# Mutating a minibinder against an archaeal NikR domain

The target is an archaeal protein containing the C-terminal nickel-binding domain of the transcription factor NikR.

Target sequence: MRGVDLTTSSGGGGGEQLRRIRIEITLRGDERRLREIREVLEPEFRGEEDVSVHIILEESLQVVLEGGDLPHILATVGTFSRLLSVYEGVSDLVENCRR

Starting binder: MPPFEYTVKIKAIKKKSGKELEITLQAKSIKELEAILEEIEKILESGNLTLKSLKKIEKKVAKKAKKKQ

Co-folded model of the target and the binder:
Amino acid sequence: MRGVDLTTSSGGGGGEQLRRIRIEITLRGDERRLREIREVLEPEFRGEEDVSVHIILEESLQVVLEGGDLPHILATVGTFSRLLSVYEGVSDLVENCRR
Amino acid sequence: MPPFEYTVKIKAIKKKSGKELEITLQAKSIKELEAILEEIEKILESGNLTLKSLKKIEKKVAKKAKKKQ
């Protein structure tokens, strides 16, 4: 099926369908916390077929999402955002209890 | 413990024209990152992907981060 209807009615500016979308998210910060985030992310995206997900940890953590299907890309971004929020919440709790 | 710094780069290729759009946005908190991703989702879903709408994201994110802090 060509064309998920990604354009809405004529209310907005001139929208155009997209054929390839690439989102790169780079996290910089404490290396231990970057390793912890990678451990959270990798199992969630292993085996993803509709969106290409690559997680690369060097001095920074880079998460690359790429695909041609907008709904799948958006769903993947949502999952990524939720996992980061969970990590931050758990990380804050652990820090508050470290005494 | 210092917060993470986030860089979000988005590249998209328009189907008809073949033109490539690219934007790079930065965030200094998870709340700013979430705001960036939410605004991007809205623009992509609406089909209003333009340089004007992408530039507005930076201003909207800064406002949301201030009010929530």
């Amino acid at each position: 099926m060509r064309g998920v209807d990604l354009t809405t009615s004529s209310g907005g500016g001139g929208g155009e369908q997209l054929r390839r979308i690439r989102i790169e998210i780079t996290l910089r910060g404490d290396e231990r916390r970057l390793r912890e985030i990678r451990e959270v992310l990798e199992p969630e995206f292993r085996g993803e077929e509709d969106v290409s997900v690559h997680i690369i940890l060097e001095e920074s953590l880079q998460v690359v999402l790429e695909g041609g299907d907008l709904p799948h890309i958006l769903a993947t971004v949502g999952t990524f955002s939720r996992l980061l929020s969970v990590y931050e919440g758990v990380s804050d709790l652990v820090e508050n209890c470290r005494r | 413990m210092p917060p993470f710094e986030y860089t979000v780069k988005i590249k998209a290729i328009k189907k008809k024209s073949g033109k490539e759009l690219e934007i790079t946005l930065q965030a200094k908190s998870i709340k700013e990152l979430e705001a960036i991703l939410e605004e991007i989702e809205k623009i992509l879903e609406s089909g209003n992907l333009t340089l004007k709408s992408l530039k507005k994201i930076e201003k909207k994110v800064a406002k949301k981060a201030k009010k929530k802090q």

Every structure and binding effect here is a computed prediction, presumably a reasonable guess but not a measurement.

## The first strand and first helix

The first candidate puts T7→L/L33→I/E34→P/N48→V into the starting binder, its parent, and is predicted to strongly disfavor binding. Binder L7 keeps the backbone hydrogen bond to target T26, but P34 rests against target S81 without the hydrogen bond that E34 made to target S85. Proline lacks a backbone NH and may also strain the binder's first helix, though it cannot be blamed alone.

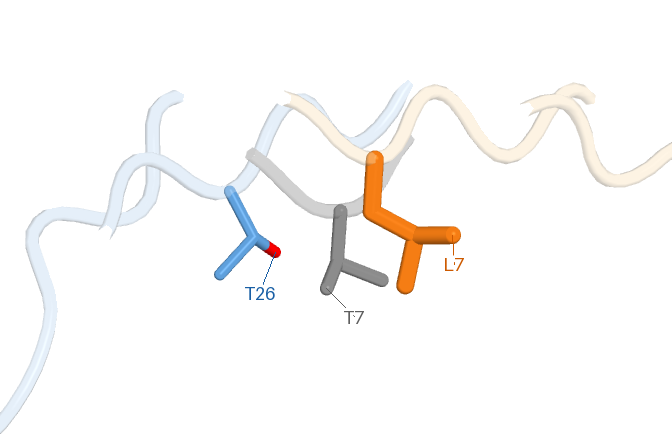
T7→L beside target T26, with the old side chain in gray, the new one in orange and target residues in blue. Here and below, any dashes link polar atoms that lie close in one sampled model; the text goes by what most predictions agree on, which may be fewer bonds.

The predicted affinity of K11→S/K14→H/E45→K/N48→K comes out about even with the parent's. Binder S11 preserves the backbone bond to target R22, H14 leans on target Q17 instead of E16, and K45 lies against target L74 as the glutamate did. With so little changed at the interface, the starting binder remains the parent.

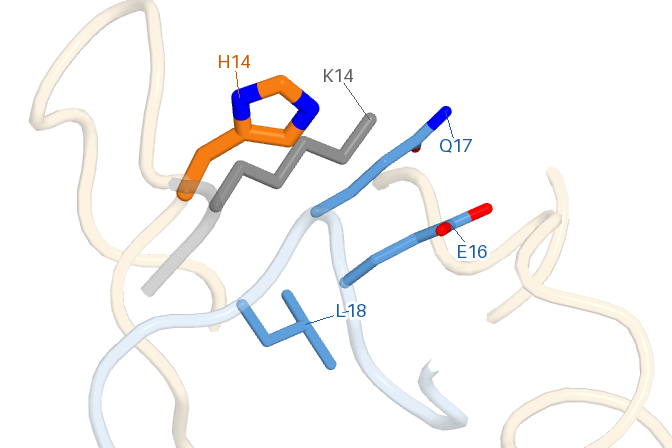
K14→H with target E16, Q17 and L18.

When E34→L/E41→M/L49→F/E58→K is set against the parent, its modelled binding proves superior. On the binder's first helix, L34 trades a hydrogen bond to target S85 for packing against target S81, L84 and S85, while M41 extends its reach from target L74 to V77. Loop residue F49 still covers target L18, and K58 makes no lasting contact. Replacing glutamates with nonpolar side chains plausibly suits this largely hydrophobic target helix. All four mutations are carried forward in the new parent.

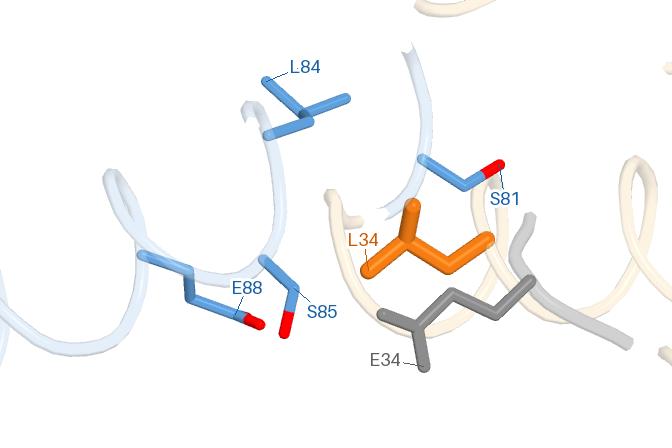
E34→L with target S81, L84, S85 and E88.

## The strand pairing

It would seem that K9→F/I10→R/L33→I/L44→M leaves predicted affinity much lower. Binder M44 adds contacts with target I23 and I73, but the binder moves, and its first strand loses backbone bonds to target E24, T26 and R28. R10 gives up the isoleucine's contact with target I23. A charged group is presumably a poor fit for that nonpolar spot.

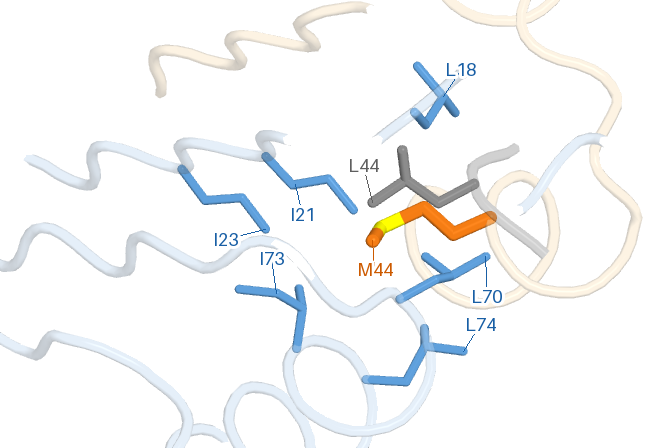
L44→M among target I21, I23, L70, I73 and L74.

In the model, E5→R/K9→E/K14→I/S17→F strongly disfavors binding. The binder's strand slips by two residues, so that T7 pairs with target R28 instead of T26, and E9 with target T26 instead of E24. E9 also forms a salt bridge to target R28, while R5 loses its partner. Swapping the charges at binder positions 5 and 9 may encourage this slip, since the original residues each faced an opposite charge.

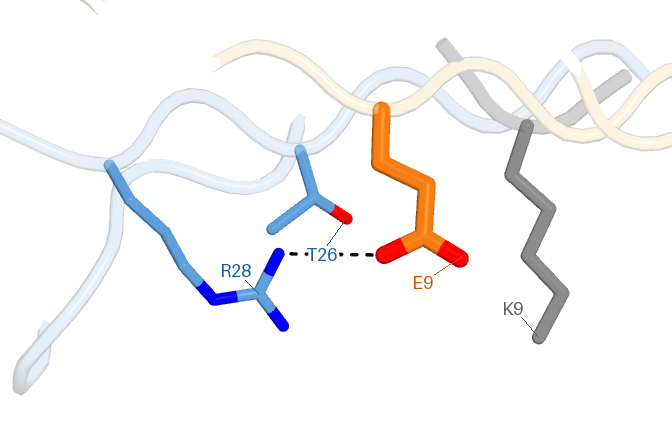
K9→E with target T26 and R28, the old binder laid onto the new pose.

The computed affinity of K9→A/K11→M/L44→M/F49→Y falls far behind the parent's. Binder Y49 retains target L18 and M44 reaches target I21 and I23, yet the binder is displaced, and A9 and M11 no longer pair with target E24 and R22. Both candidates containing M44 move off the parent's position, but both also replace K9, so the cause remains open.

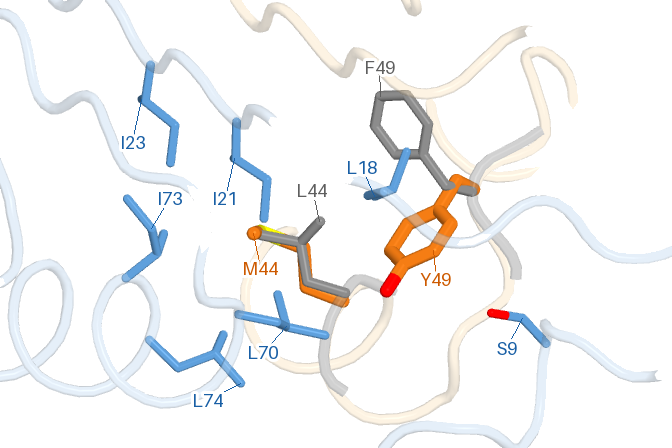
L44→M and F49→Y with target L18, I21, I23, L70 and L74.

Set against the parent, I10→L/K14→G/I30→L/K31→E is predicted to be far inferior. The binder docks differently, with none of the mutated residues in steady contact. Binder I10 had met target I23, and I30 had met target L84, Y87 and E88. Leucine and glycine favor strands less than isoleucine does, so the changes at 10 and 14 might loosen the pairing edge.

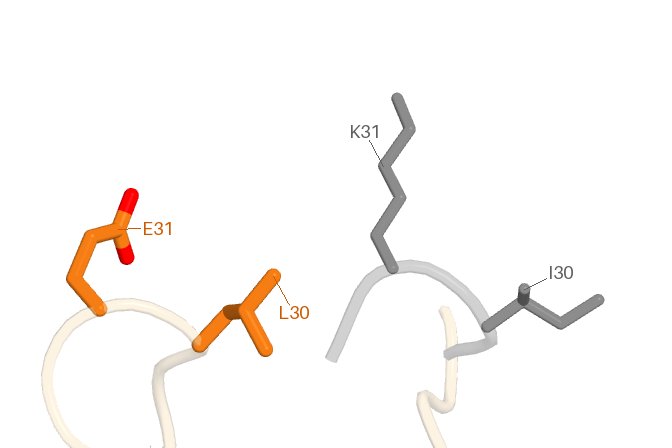
I30→L and K31→E, the old binder laid onto the new pose, with no target residue near enough to draw.

## The helix face and its neighbors

K9→Q/I30→A/L34→I/M41→F appears to leave predicted affinity lower. Binder Q9 keeps its backbone bond to target E24 but no longer lies against that residue. Along the helix, A30 retains only target L84, I34 only S81, and F41 only L74. Thinner coverage of the target helix is a likely cause, and even the large phenylalanine misses target V77, which the flexible methionine reached.

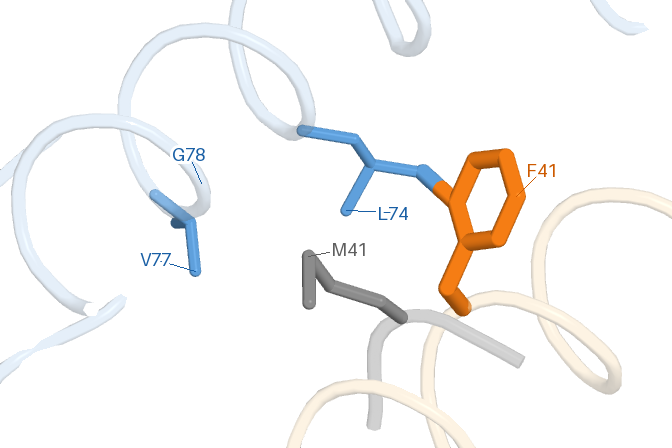
M41→F with target L74, V77 and G78.

A12→G/K14→P/I30→V/K31→E has a roughly neutral influence on modelled binding. Binder G12 loses the alanine's packing against target L18 and I21, but P14 settles against target E16 and L18. V30 holds target L84 and E88 while releasing Y87. Gains and losses may cancel, and the parent is kept.

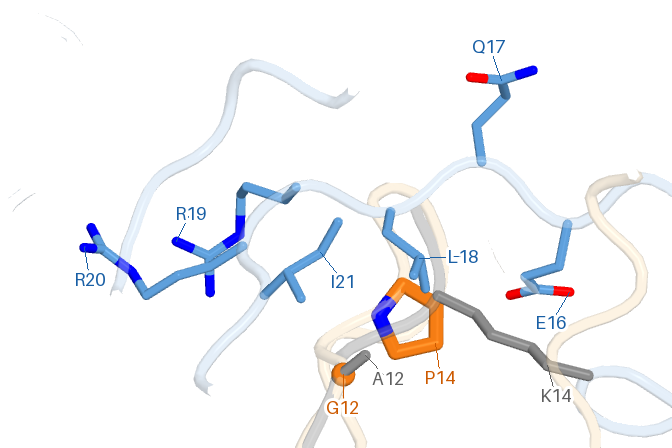
K14→P and A12→G with target E16, L18, R20 and I21.

For E5→R/K31→E/L34→V/M41→H, predicted affinity comes out behind. Binder R5 keeps the backbone bond to target R28. The shorter V34 reaches only target L84, and H41 gains a hydrogen bond to the backbone of target L74 but loses V77. E31 sits near the like charge of target E88, although the previous candidate carried it without a net cost. Reduced nonpolar coverage again seems a reasonable explanation.

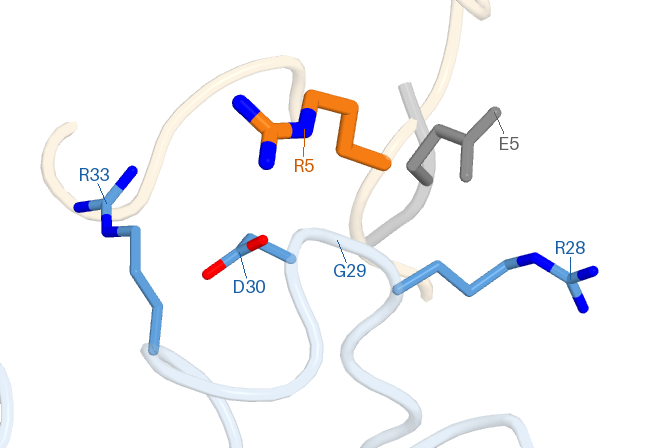
E5→R with target R28, G29, D30 and R33.

The modelled binding of I10→L/K14→G/I30→L/M41→E is found to be far inferior to the parent's. The binder adopts another docking arrangement, with L10, L30 and E41 out of contact and G14 grazing target E88. The earlier candidate sharing the first three mutations also docked differently, so restoring glutamate at 41 is probably not the main cause.

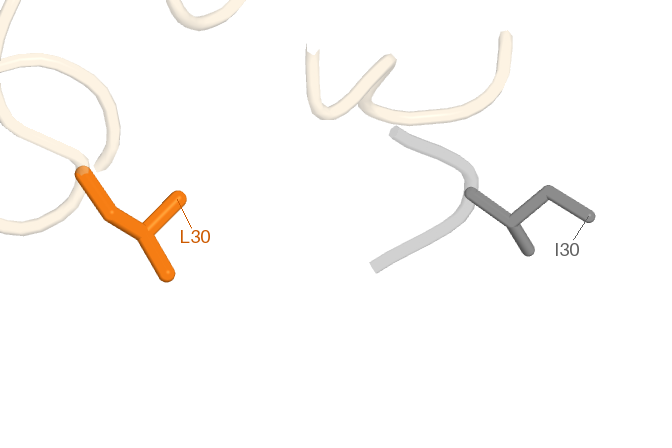
I30→L, the old binder laid onto the new pose, with no target residue near enough to draw.

It would seem that E5→Y/I13→V/K31→R/E45→W leaves predicted affinity about where it was, and the parent stays. Binder Y5 keeps its backbone bond to target R28 and adds packing there. V13 preserves the bonds to target R19 and R20, R31 only brushes target E88, and W45 stays on target L74. Backbone bonds can survive quite different side chains, which may explain the tolerance on the strand.

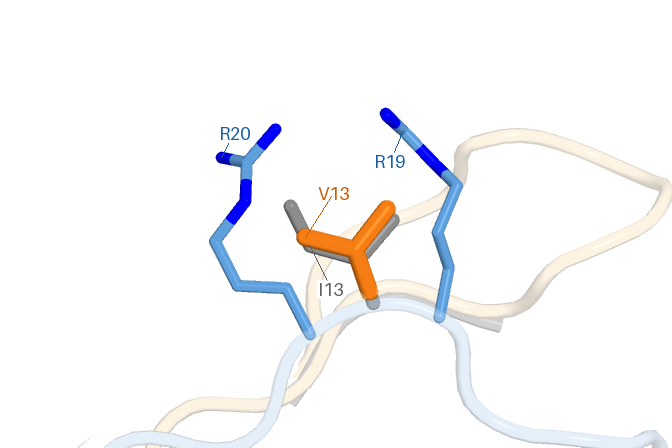
I13→V with target R19 and R20.

## The start of the binder's first helix

A12→R/K16→H/I30→V/L33→F is predicted to strongly disfavor binding. Binder R12 replaces a small residue nestled against target L18 and I21, bringing positive charge close to target R19. The binder moves, and backbone bonds to target Q17 and R19 disappear. F33 exchanges target L27 for F80, and V30 leaves target L84. Crowding and repulsion at position 12 are plausible contributors.

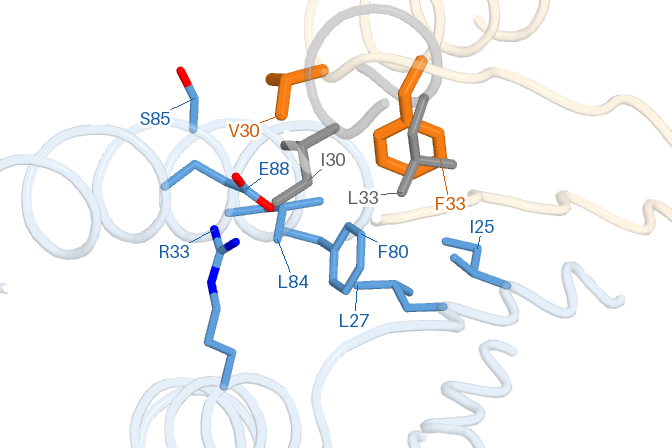
L33→F and I30→V with target I25, L27, F80, L84, S85 and E88.

The computed affinity of K11→S/I13→V/I30→K/L33→A comes out ahead of the parent's. Binder K30 lies along target L84 and S85, hydrogen-bonds to their backbone and forms a salt bridge with target E88. Lysine suits such a site, since the end of a helix offers free carbonyls to its positive tip. A33 gives up the leucine's contacts, while binder F4 gains target L27, L34 and I37, perhaps using the freed space.

S11 and V13 preserve the strand pairing. Both appeared earlier in neutral candidates, which points toward positions 30 and 33 without proving it. This candidate becomes the parent, with all four mutations.

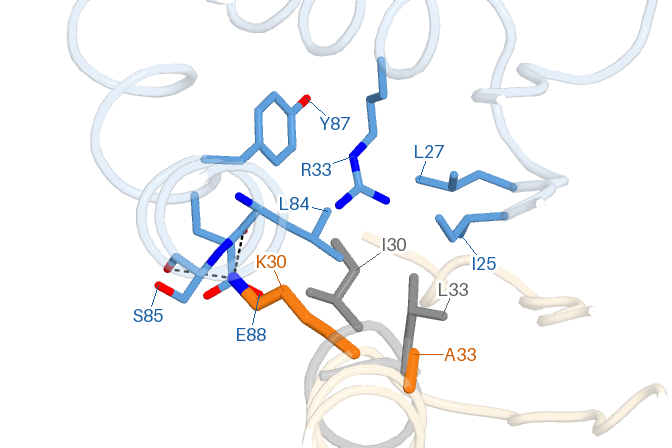
I30→K and L33→A with target I25, L27, L84, S85 and E88.

Against this new parent, M1→E/S11→A/L37→K/F49→S is predicted to be far inferior. Binder E1 and A11 behave much like their predecessors. K37, however, brings a charge to target V77 and G78 and loses F80, while the small, polar S49 lets go of target L18. The likely cost is the loss of nonpolar packing at both sites.

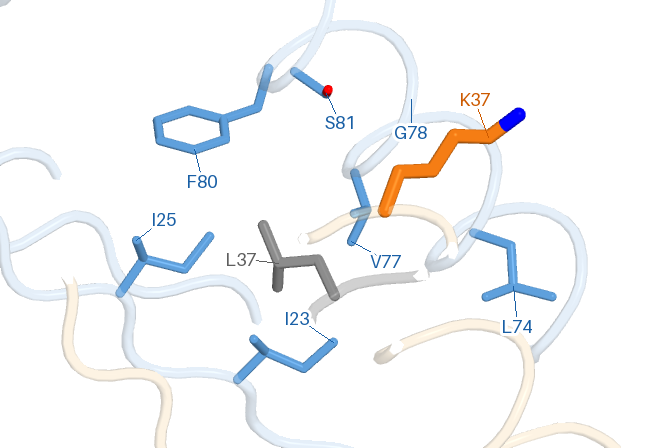
L37→K with target I23, I25, V77, G78 and F80.

Y6→F/S11→Y/K30→E/E45→T appears to lower modelled affinity. Binder E30 finds a salt bridge with target R33, but it loses the bonds to the end of the target helix and sits near the like-charged target E88. F6 trades target L84 for I25, Y11 adds packing on target R22, and T45 only grazes target L74. Binder F4 also loses much of its contact. The result fits a preference for positive charge at 30, though it does not isolate one.

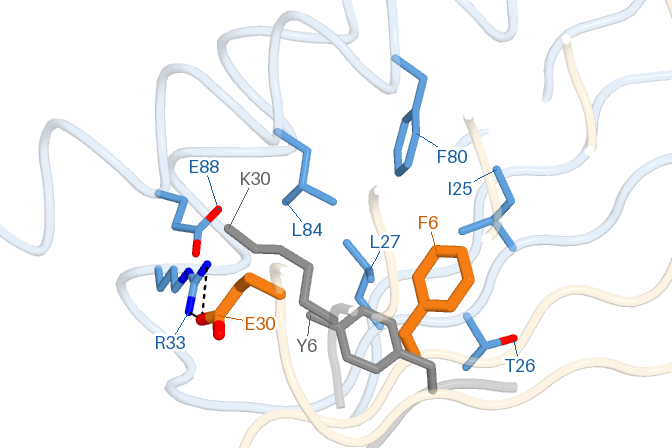
K30→E and Y6→F with target I25, L27, R33, L84 and E88.

## The binder's N-terminal end

F4→E/E5→W/V8→H/I10→M strongly disfavors binding in the prediction. The binder docks elsewhere, with W5 against target R20 and E4, H8 and M10 out of contact. Binder F4 had nestled among target L27, G29, R33, L34 and I37, a largely nonpolar site that is unlikely to welcome glutamate. The packing of I10 against target I23 is lost too.

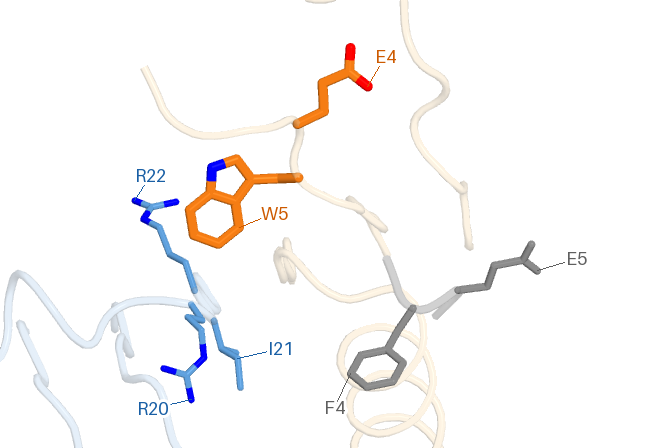
F4→E and E5→W with target R20, I21 and R22, the old binder laid onto the new pose.

The predicted affinity of F4→Y/S11→T/A12→N/L34→K comes out far behind the parent's. Binder Y4 retains only target I37, and K34 leaves the target helix. T11 stays paired with target R22, but N12 moves from target L18 and I21 to R19, and the nearby backbone bonds to target Q17 and R19 are lost. Added polarity at several packing positions probably contributes.

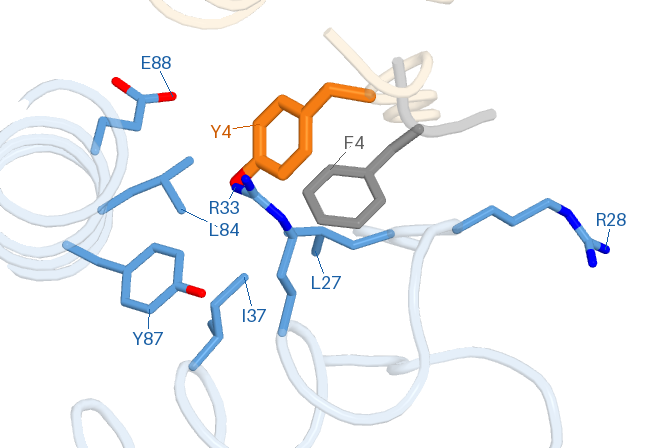
F4→Y with target L27, R33, I37, L84 and Y87.

## What the target asks of a binder

The best design overall combines E34→L/E41→M/L49→F/E58→K with K11→S/I13→V/I30→K/L33→A. It is predicted to bind far better than the starting binder, and its interface is modelled with confidence.

Final binder: MPPFEYTVKISAVKKKSGKELEITLQAKSKKEALAILEEIMKILESGNFTLKSLKKIKKKVAKKAKKKQ

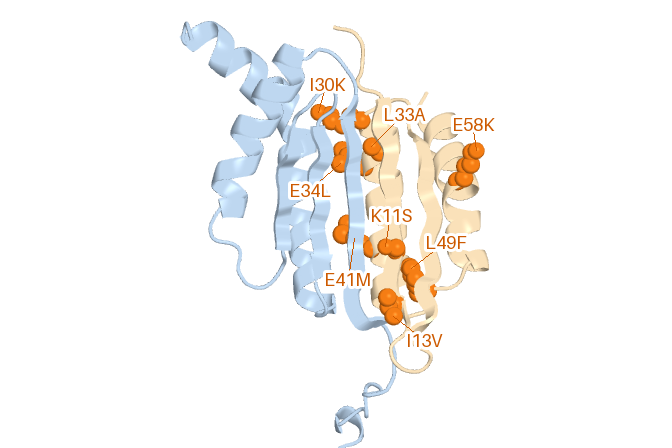
The final complex, with the target in pale blue, the binder in pale orange and side chains that differ from the start as orange spheres.

The predictions favor a binder strand that stays in register, with positions 5, 7, 9, 11, 13 and 15 bonding through their backbone along target R28 to Q17. Side chains at 5, 11 and 13 have some latitude. Keeping K9 beside target E24 and I10 against target I23 looks prudent, since every candidate that replaced either fared worse. Position 12 seems to need a small residue near target L18 and I21, and position 4 a phenylalanine among target L27, L34 and I37.

On the binder's helix, the predictions favor nonpolar side chains that fit the target's surface: L34 against target S81, L84 and S85, L37 against V77 and F80, M41 against L74 and V77, and L44 against I21, L70 and L74. Binder F49 covers target L18. Lysine at 30, accompanied by alanine at 33, suits the end of the target helix and its E88.

Because mutations came in groups, each single preference is an inference. Together, the predictions argue against charges at binder positions 4, 10, 12, 34 and 37, glutamate at 30, proline or branching close to the backbone at 34, and combinations that pull the strand away from its partner.